Researcher: A lone histidine stands out in an arginine-rich site on our target, the regulatory protein RecX from Desulfuromonadales. The target sequence, possibly just one domain of the protein, is: MAPRTDAWSSALRLLSRREYSEAMLRERLQRKGFDSDQIEHALERCRSYNYVNDERFARIRARQLLASGRAVGPALMADLRHQRIGDSIARKAINDLEEEFSQAEILKDLCQRRFPDFDFQTADDRSRRRVFNYLRRRGFASAVLFQYFSEER

The starting design, a 66-residue minibinder, is: SELIQRIDKLVDELEELQAEYFKAAKKARNPEVKNKLEDTAWDIEDVISDLLFVLRELSEEERRRR

Here is the predicted structure of the unmutated complex.
Amino acid sequence: MAPRTDAWSSALRLLSRREYSEAMLRERLQRKGFDSDQIEHALERCRSYNYVNDERFARIRARQLLASGRAVGPALMADLRHQRIGDSIARKAINDLEEEFSQAEILKDLCQRRFPDFDFQTADDRSRRRVFNYLRRRGFASAVLFQYFSEER
Amino acid sequence: SELIQRIDKLVDELEELQAEYFKAAKKARNPEVKNKLEDTAWDIEDVISDLLFVLRELSEEERRRR
């Protein structure tokens, strides 16, 4: 079995499961107890092999969030900031994806999956608030929601 | 702290499980089963993201008290 006591082996194991921003990978290694020198040497190797790359991470994560409807608009930017992606990298990744994704189509698909029995015109106020709050937390603007639900699909 | 360590270990386990779900989805022959496995793997991603955020916040609180 490969040694699991050094930062390089731990970084490789973490990266084998998913992408990480460099800052997030550093935080995971810190919590595993490695000292700063061990961590920085492991991160340098990860960078040299392109195993960690913040521009690639931001694009992959933004695409995943948009495709699933889990974050759009301001919520998408907020998620990338929580992953410790710098604003310029995050903005670029989001802008590169804008032509590929329509918020109206994402909203339609999400509502069909999560709220298949919801009818805005007949729902009570509690149900409407619940659905609107869920969607607003994912970043859909109120104007977009009102337009979508007023047209009834 | 003990809570931080428990959450960190849970994240490790969820990442392994998520990877197994994606791997199983690639091998699935039934399209409906494949889609369900992928959807579940993405639900696990939401949990991992929330837990990583909690870990960061709790860790910052601990550092500030020292």
């Amino acid at each position: 079995m490969a040694p699991r006591t050094d930062a390089w082996s731990s970084a490789l194991r973490l990266l084998s499961r998913r992408e990480y921003s460099e800052a997030m990978l550093r935080e995971r290694l810190q919590r595993k107890g490695f000292d700063s020198d061990q961590i920085e040497h492991a991160l340098e190797r990860c960078r040299s092999y392109n195993y960690v790359n913040d521009e690639r991470f931001a694009r992959i994560r933004a695409r995943q969030l948009l495709a699933s409807g889990r974050a759009v608009g301001p919520a998408l930017m907020a998620d990338l900031r929580h992953q410790r992606i710098g604003d310029s990298i995050a903005r670029k990744a989001i802008n590169d994806l804008e032509e590929e994704f329509s918020q109206a189509e994402i909203l339609k698909d999400l509502c069909q999956r999560r709220f298949p029995d919801f009818d805005f015109q007949t729902a009570d106020d509690r149900s409407r608030r619940r659905v609107f709050n869920y969607l607003r937390r994912r970043g859909f603007a109120s104007a977009v929601l009102f337009q979508y639900f007023s047209e009834e699909r | 702290s003990e809570l931080i360590q428990r959450i960190d270990k849970l994240v490790d386990e969820l990442e392994e499980l998520q990877a197994e779900y994606f791997k199983a989805a690639k091998k699935a022959r039934n399209p409906e089963v494949k889609n369900k496995l992928e959807d579940t793997a993405w639900d696990i991603e939401d949990v991992i993201s929330d837990l990583l955020f909690v870990l960061r916040e709790l860790s910052e609180e601990e550092r500030r008290r020292r």

Modeller: All structures and binding effects here are model predictions, and experiments might show something different. The starting design has no reliably predicted position on the target. It serves as the reference until a mutant improves on it, and each mutant is built on the current reference and compared with it.

Researcher: What happens with L52F and F53Y together, in the binder's second helix?

Modeller: The pair is predicted to strengthen binding greatly, and this mutant becomes the reference. The binder now takes up a defined position, with F52 against the target's M24 and R28, and Y53 against its H82. A phenyl ring offers a broad, flat surface that suits methionine and the hydrocarbon stem of arginine. This comparison alone cannot divide the credit between the swaps.

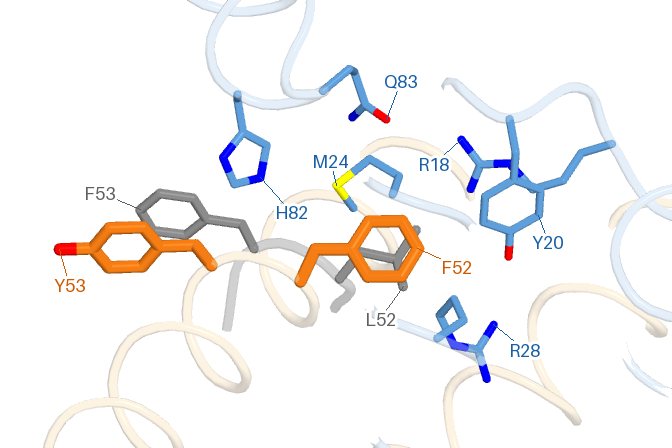
L52F and F53Y near the target's M24, R28 and H82, with old side chains in gray, new ones in orange and target residues in blue. Here and below, any dashes link polar atoms that lie close in one sampled model; the text follows the consensus of the predictions, so the two can differ.

Researcher: How does V11A fare, in the first helix?

Modeller: It is disfavored by the calculation. Valine rests against the target's R28, whereas alanine only grazes it, so the branched side chain probably supplies useful nonpolar cover. A backbone hydrogen bond between the binder's S49 and the target's H82 also disappears. V11 stays.

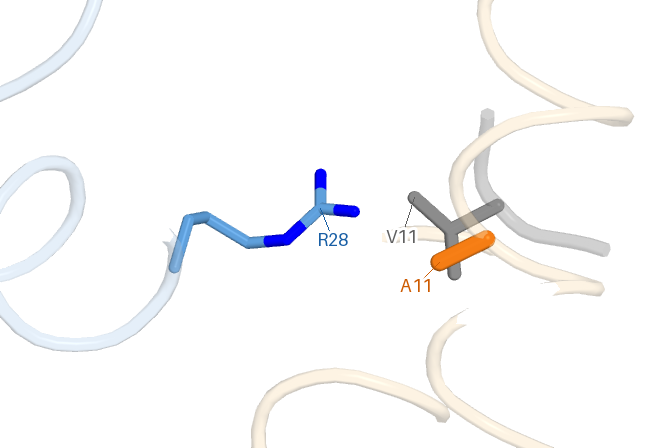
V11A beside the target's R28.

Researcher: And E15Q, a turn further along?

Modeller: That swap is predicted to weaken binding sharply. The binder's E15 lies against the target's R17 and R18, forms salt bridges with them and with R28, and hydrogen-bonds to Y20. Glutamine makes hydrogen bonds to Y20 and R28 but cannot form salt bridges, and the binder's D12 loses its bridge to R17 too. Since the shape hardly changes, the missing negative charge is the likely cause.

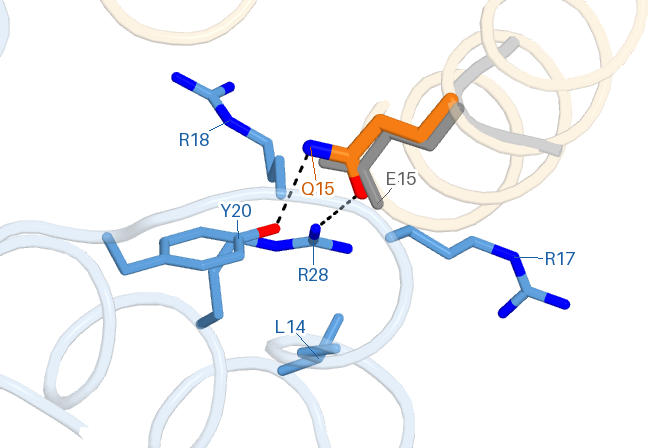
E15Q with the target's R17, R18, Y20 and R28.

Researcher: What about L55A, in the second helix?

Modeller: Predicted binding is essentially unchanged, so the reference keeps leucine. Alanine still meets the target's R31, and the binder's I4 and D8 now touch that arginine as well. Elsewhere, the binder's D39 loses contact with the target's R70 and R113, and D43 loses a salt bridge to the target's R114. The gains and losses may roughly cancel.

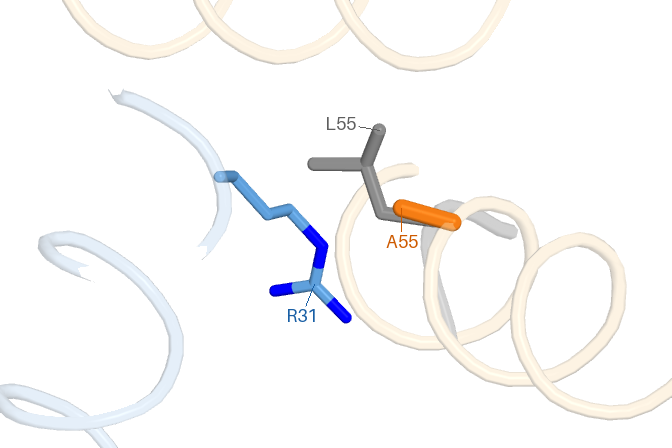
L55A next to the target's R31.

Researcher: What does leucine do at position 15, as E15L?

Modeller: The calculation disfavors it. Leucine still leans on the target's R18, but glutamate's salt bridges and its hydrogen bond to the target's Y20 are gone, as is the bridge from the binder's D12 to R17. The binder's D8 gains contact with the target's R31, yet nonpolar contact seems a poor substitute for charge pairing here.

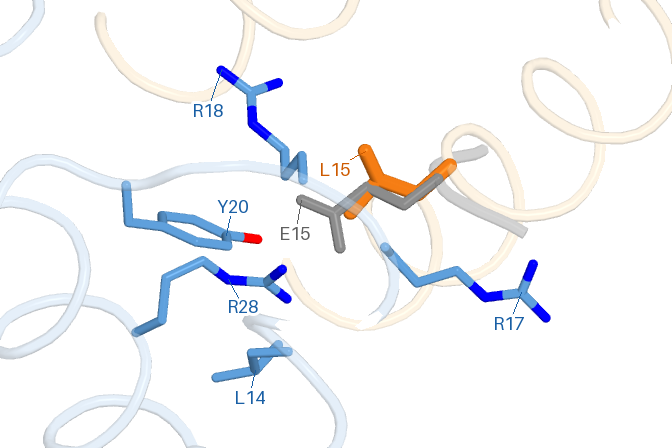
E15L among the target's R17, R18, Y20 and R28.

Researcher: And an aromatic ring there, E15F?

Modeller: E15F is strongly disfavored by the calculation. The ring lies against the target's R18 and R28, without glutamate's salt bridges or hydrogen bond. The binder's D8 picks up contact with the target's R31 but loses its bridge to K32, and V11 comes away from R28. Amide, aliphatic and aromatic replacements all fall short, which points to a need for the charge. E15 stays.

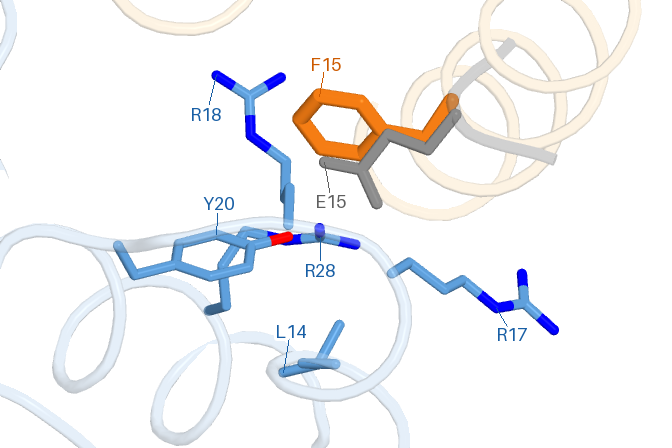
E15F with the target's R17, R18, Y20 and R28.

Researcher: What is the result for D12T, also in the first helix?

Modeller: It is predicted to weaken binding by a large margin. The binder's D12 forms salt bridges with the target's R17, R28 and K32, while threonine manages only a hydrogen bond to R28. The binder's D8, V11 and E15 also lose contacts with K32, R28 and R17, respectively. I infer that the aspartate helps seat this whole stretch of helix, and the reference keeps it.

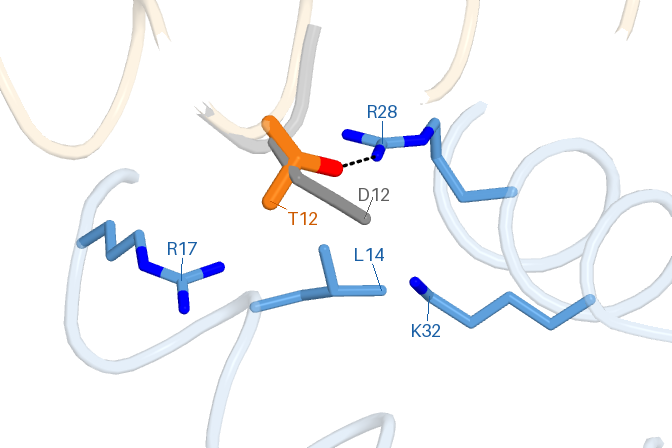
D12T facing the target's R17, R28 and K32.

Researcher: How about V11F with E45W, a swap in each helix?

Modeller: Together they are heavily disfavored by the calculation, and neither is kept. In the reference, V11 touches the target's R28, and E45 forms salt bridges with its R18 and R61. The mutant cannot be placed reliably, so there are no new contacts to interpret. Crowding by the large rings or loss of the charge could be responsible, and neither swap can be blamed alone.

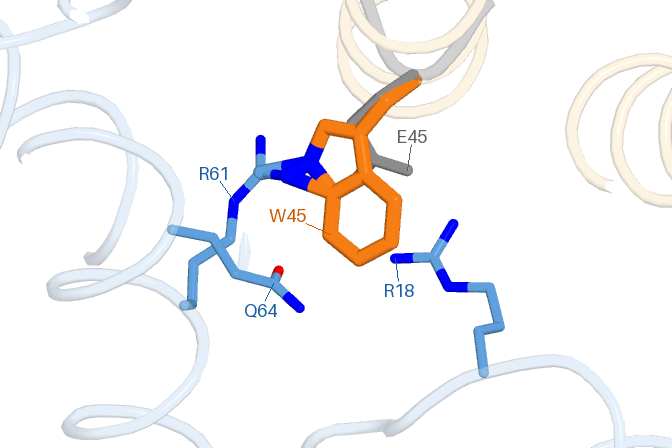
The E45W swap near the target's R18, R61 and Q64.

Researcher: What if Y53F restores the binder's original phenylalanine?

Modeller: The calculation is about neutral on it, and Y53 remains. Either ring sits against the target's H82, though the binder's D39 loses its contact with the target's R113. The tyrosine hydroxyl appears dispensable. This mutant also differs from the start only by L52F, so that swap appears sufficient for the earlier large gain.

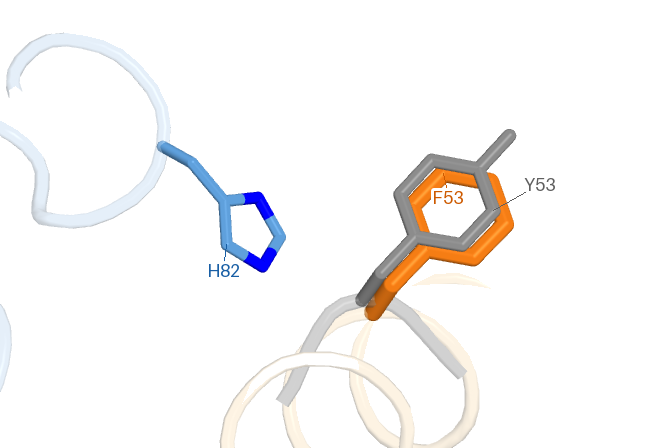
Y53F beside the target's H82.

Researcher: And S49N, in the same helix?

Modeller: S49N is predicted to strengthen binding, and it joins the reference. Serine makes a backbone hydrogen bond with the target's H82. Asparagine preserves that bond, settles against the histidine and adds a hydrogen bond to the target's Q83. Its longer side chain, tipped with an amide, probably reaches polar partners that serine cannot.

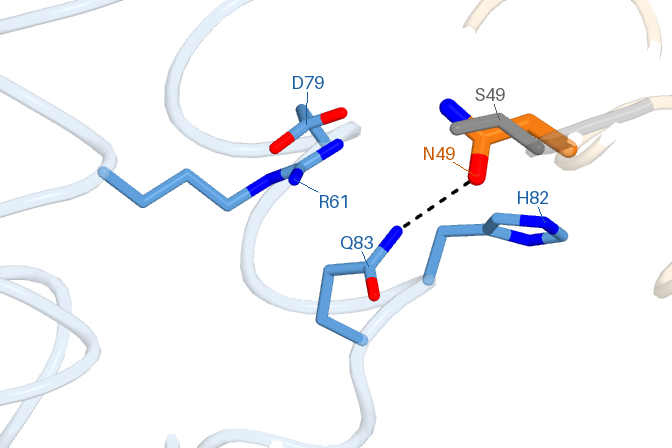
S49N with the target's R61, D79, H82 and Q83.

Researcher: How does asparagine do at position 55, as L55N?

Modeller: There it is predicted to weaken binding, so leucine stays. Leucine rests on the target's R31, which asparagine scarcely reaches. The binder's D8 gains contact with R31 and S59 hydrogen-bonds to it, while R56 moves away from its like charge. However, D8 loses a backbone hydrogen bond to the target's R28, and R56 loses contact with its R84. Since alanine is tolerated, nonpolar character may matter more than size.

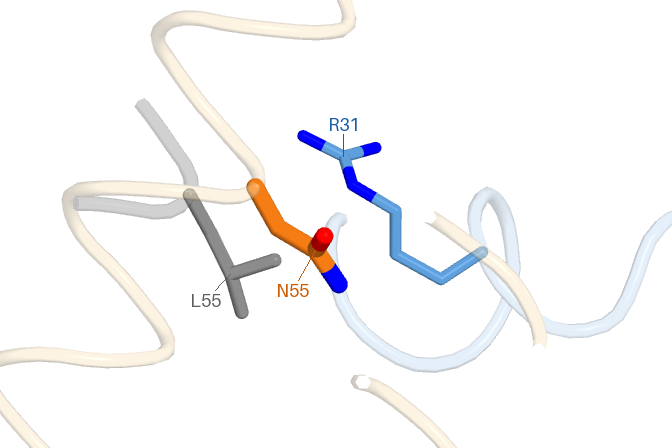
L55N next to the target's R31.

Researcher: What comes of shortening the acid at position 45, with E45D?

Modeller: It is favored by the calculation, and this mutant is the new reference. Glutamate forms salt bridges with the target's R18 and R61. Aspartate keeps only the bridge to R61 and sits near the like charge of the target's D79. Those changes look unhelpful, so the contacts do not explain the gain.

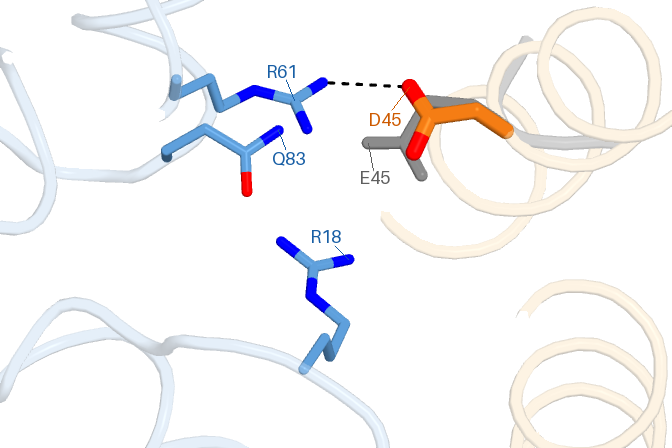
E45D near the target's R18, R61 and Q83.

Researcher: What does L55A do now that N49 and D45 are present?

Modeller: Again it leaves predicted binding about level, and it is not adopted. Alanine maintains leucine's contact with the target's R31, and the binder's I4 and D8 again join in. A similar result in both backgrounds suggests that the full leucine side chain is not needed.

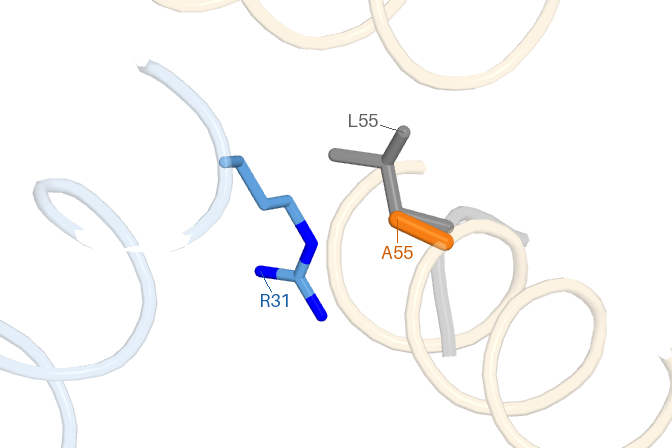
L55A beside the target's R31.

Researcher: And D12N with D43N, turning an acid in each helix into an amide?

Modeller: That combination is predicted to weaken binding severely and is dropped. The salt bridges from position 12 to the target's R17, R28 and K32 give way to a hydrogen bond with R28. At position 43, the bridge to the target's R70 likewise becomes a hydrogen bond. The binder's D8 gains contact with the target's R31, but V11 leaves R28 and D46 loses its bridge to R138. Lost charge is the likely reason, though the share of each swap is unknown.

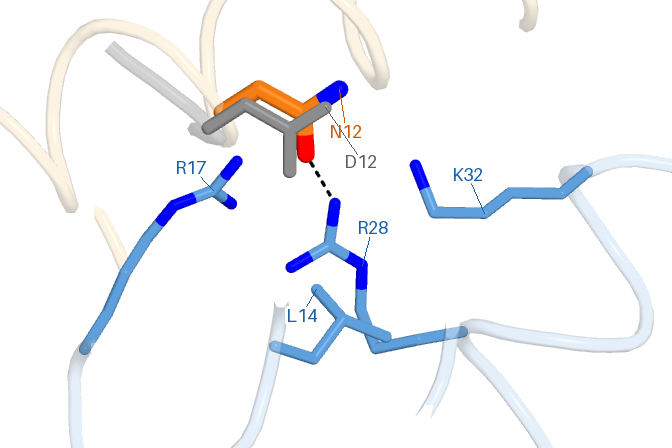
The D12N swap with the target's R17, R28 and K32.

Researcher: What about K23R, in the first helix?

Modeller: It makes no appreciable difference to predicted binding, and the reference keeps K23. Neither lysine nor arginine holds a steady contact with the target, and the positive charge is preserved, which fits the flat result.

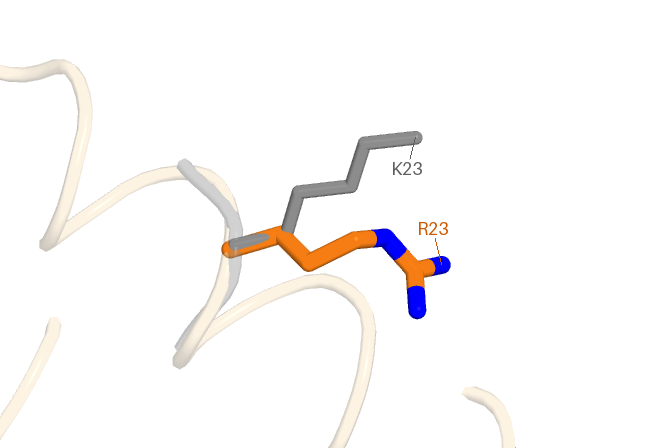
K23R, with no target residue close enough to be drawn.

Researcher: How does D12Q turn out on its own?

Modeller: The calculation strongly disfavors it. Glutamine merely brushes the target's R17, R28 and K32, where aspartate forms salt bridges. As with threonine, the binder's D8 loses its bridge to K32, V11 leaves R28, and E15 no longer lies against R17. Every neutral replacement is consistent with a need for negative charge here, so D12 stays.

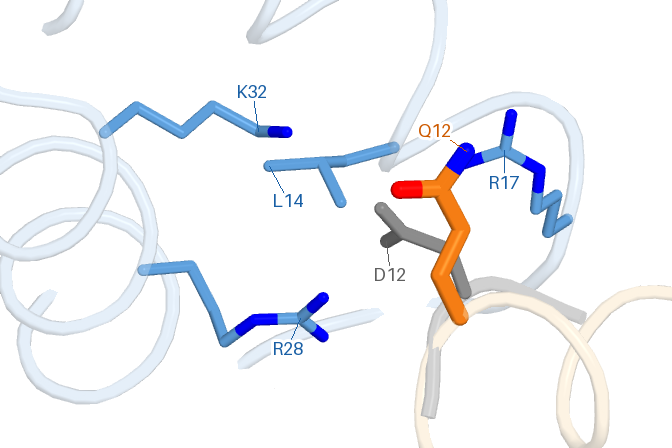
D12Q facing the target's R17, R28 and K32.

Researcher: And F52M, in the second helix?

Modeller: Methionine is predicted to weaken binding, and F52 is retained. Both side chains touch the target's M24 and R28. A backbone hydrogen bond with the target's R70 passes from the binder's D39 to W42, D46 loses its bridge to the target's R138, and R56 moves away from the like charge of R31. The local contacts do not settle the reason, but a rigid ring may seat the helix better than either methionine or the original leucine.

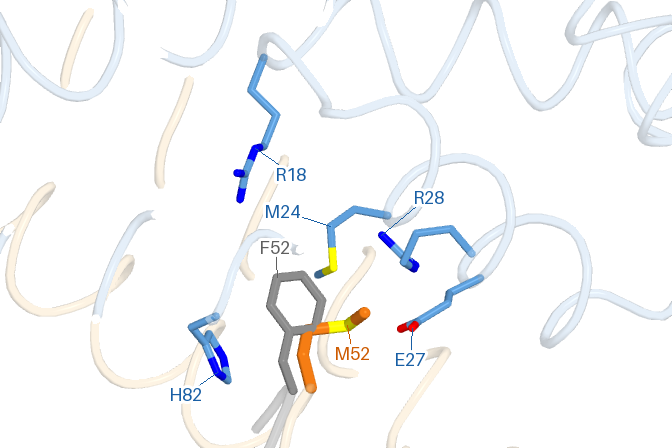
F52M with the target's M24 and R28 and nearby R18, E27 and H82.

Researcher: Which design is best overall?

Modeller: The one carrying E45D, S49N, L52F and F53Y. It is predicted to bind far more strongly than the start, with a confidently modelled interface. Its sequence is: SELIQRIDKLVDELEELQAEYFKAAKKARNPEVKNKLEDTAWDIDDVINDLFYVLRELSEEERRRR

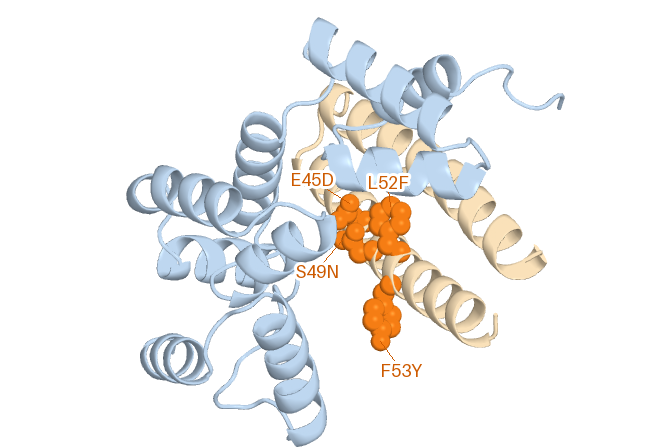
The final complex, with the target in pale blue, the binder in pale orange and side chains that differ from the start as orange spheres.

Researcher: So what does this target want from a binder?

Modeller: The predictions favor acidic side chains facing its basic surface. The clearest cases are the binder's D12 and E15, set among the target's R17, R28 and K32, with E15 also reaching R18 and Y20. On the second helix, aspartate is favored over glutamate at position 45, near the target's R61.

They also favor phenylalanine at binder position 52 against the target's M24 and R28, valine over alanine at 11, and asparagine over serine at 49, beside the target's H82 and Q83. Position 53 accepts either ring, and 55 accepts leucine or alanine.

The final model has further salt bridges from the binder's D8, E16, D39, D43, D46 and R56, and its W42 nestles against the target's Q64, L65, S68 and R70, but none of these is tested alone. The predictions argue against neutralizing positions 12 or 15, giving up the ring at 52, placing a polar amide at 55, or putting bulky aromatics at 11 and 45 together.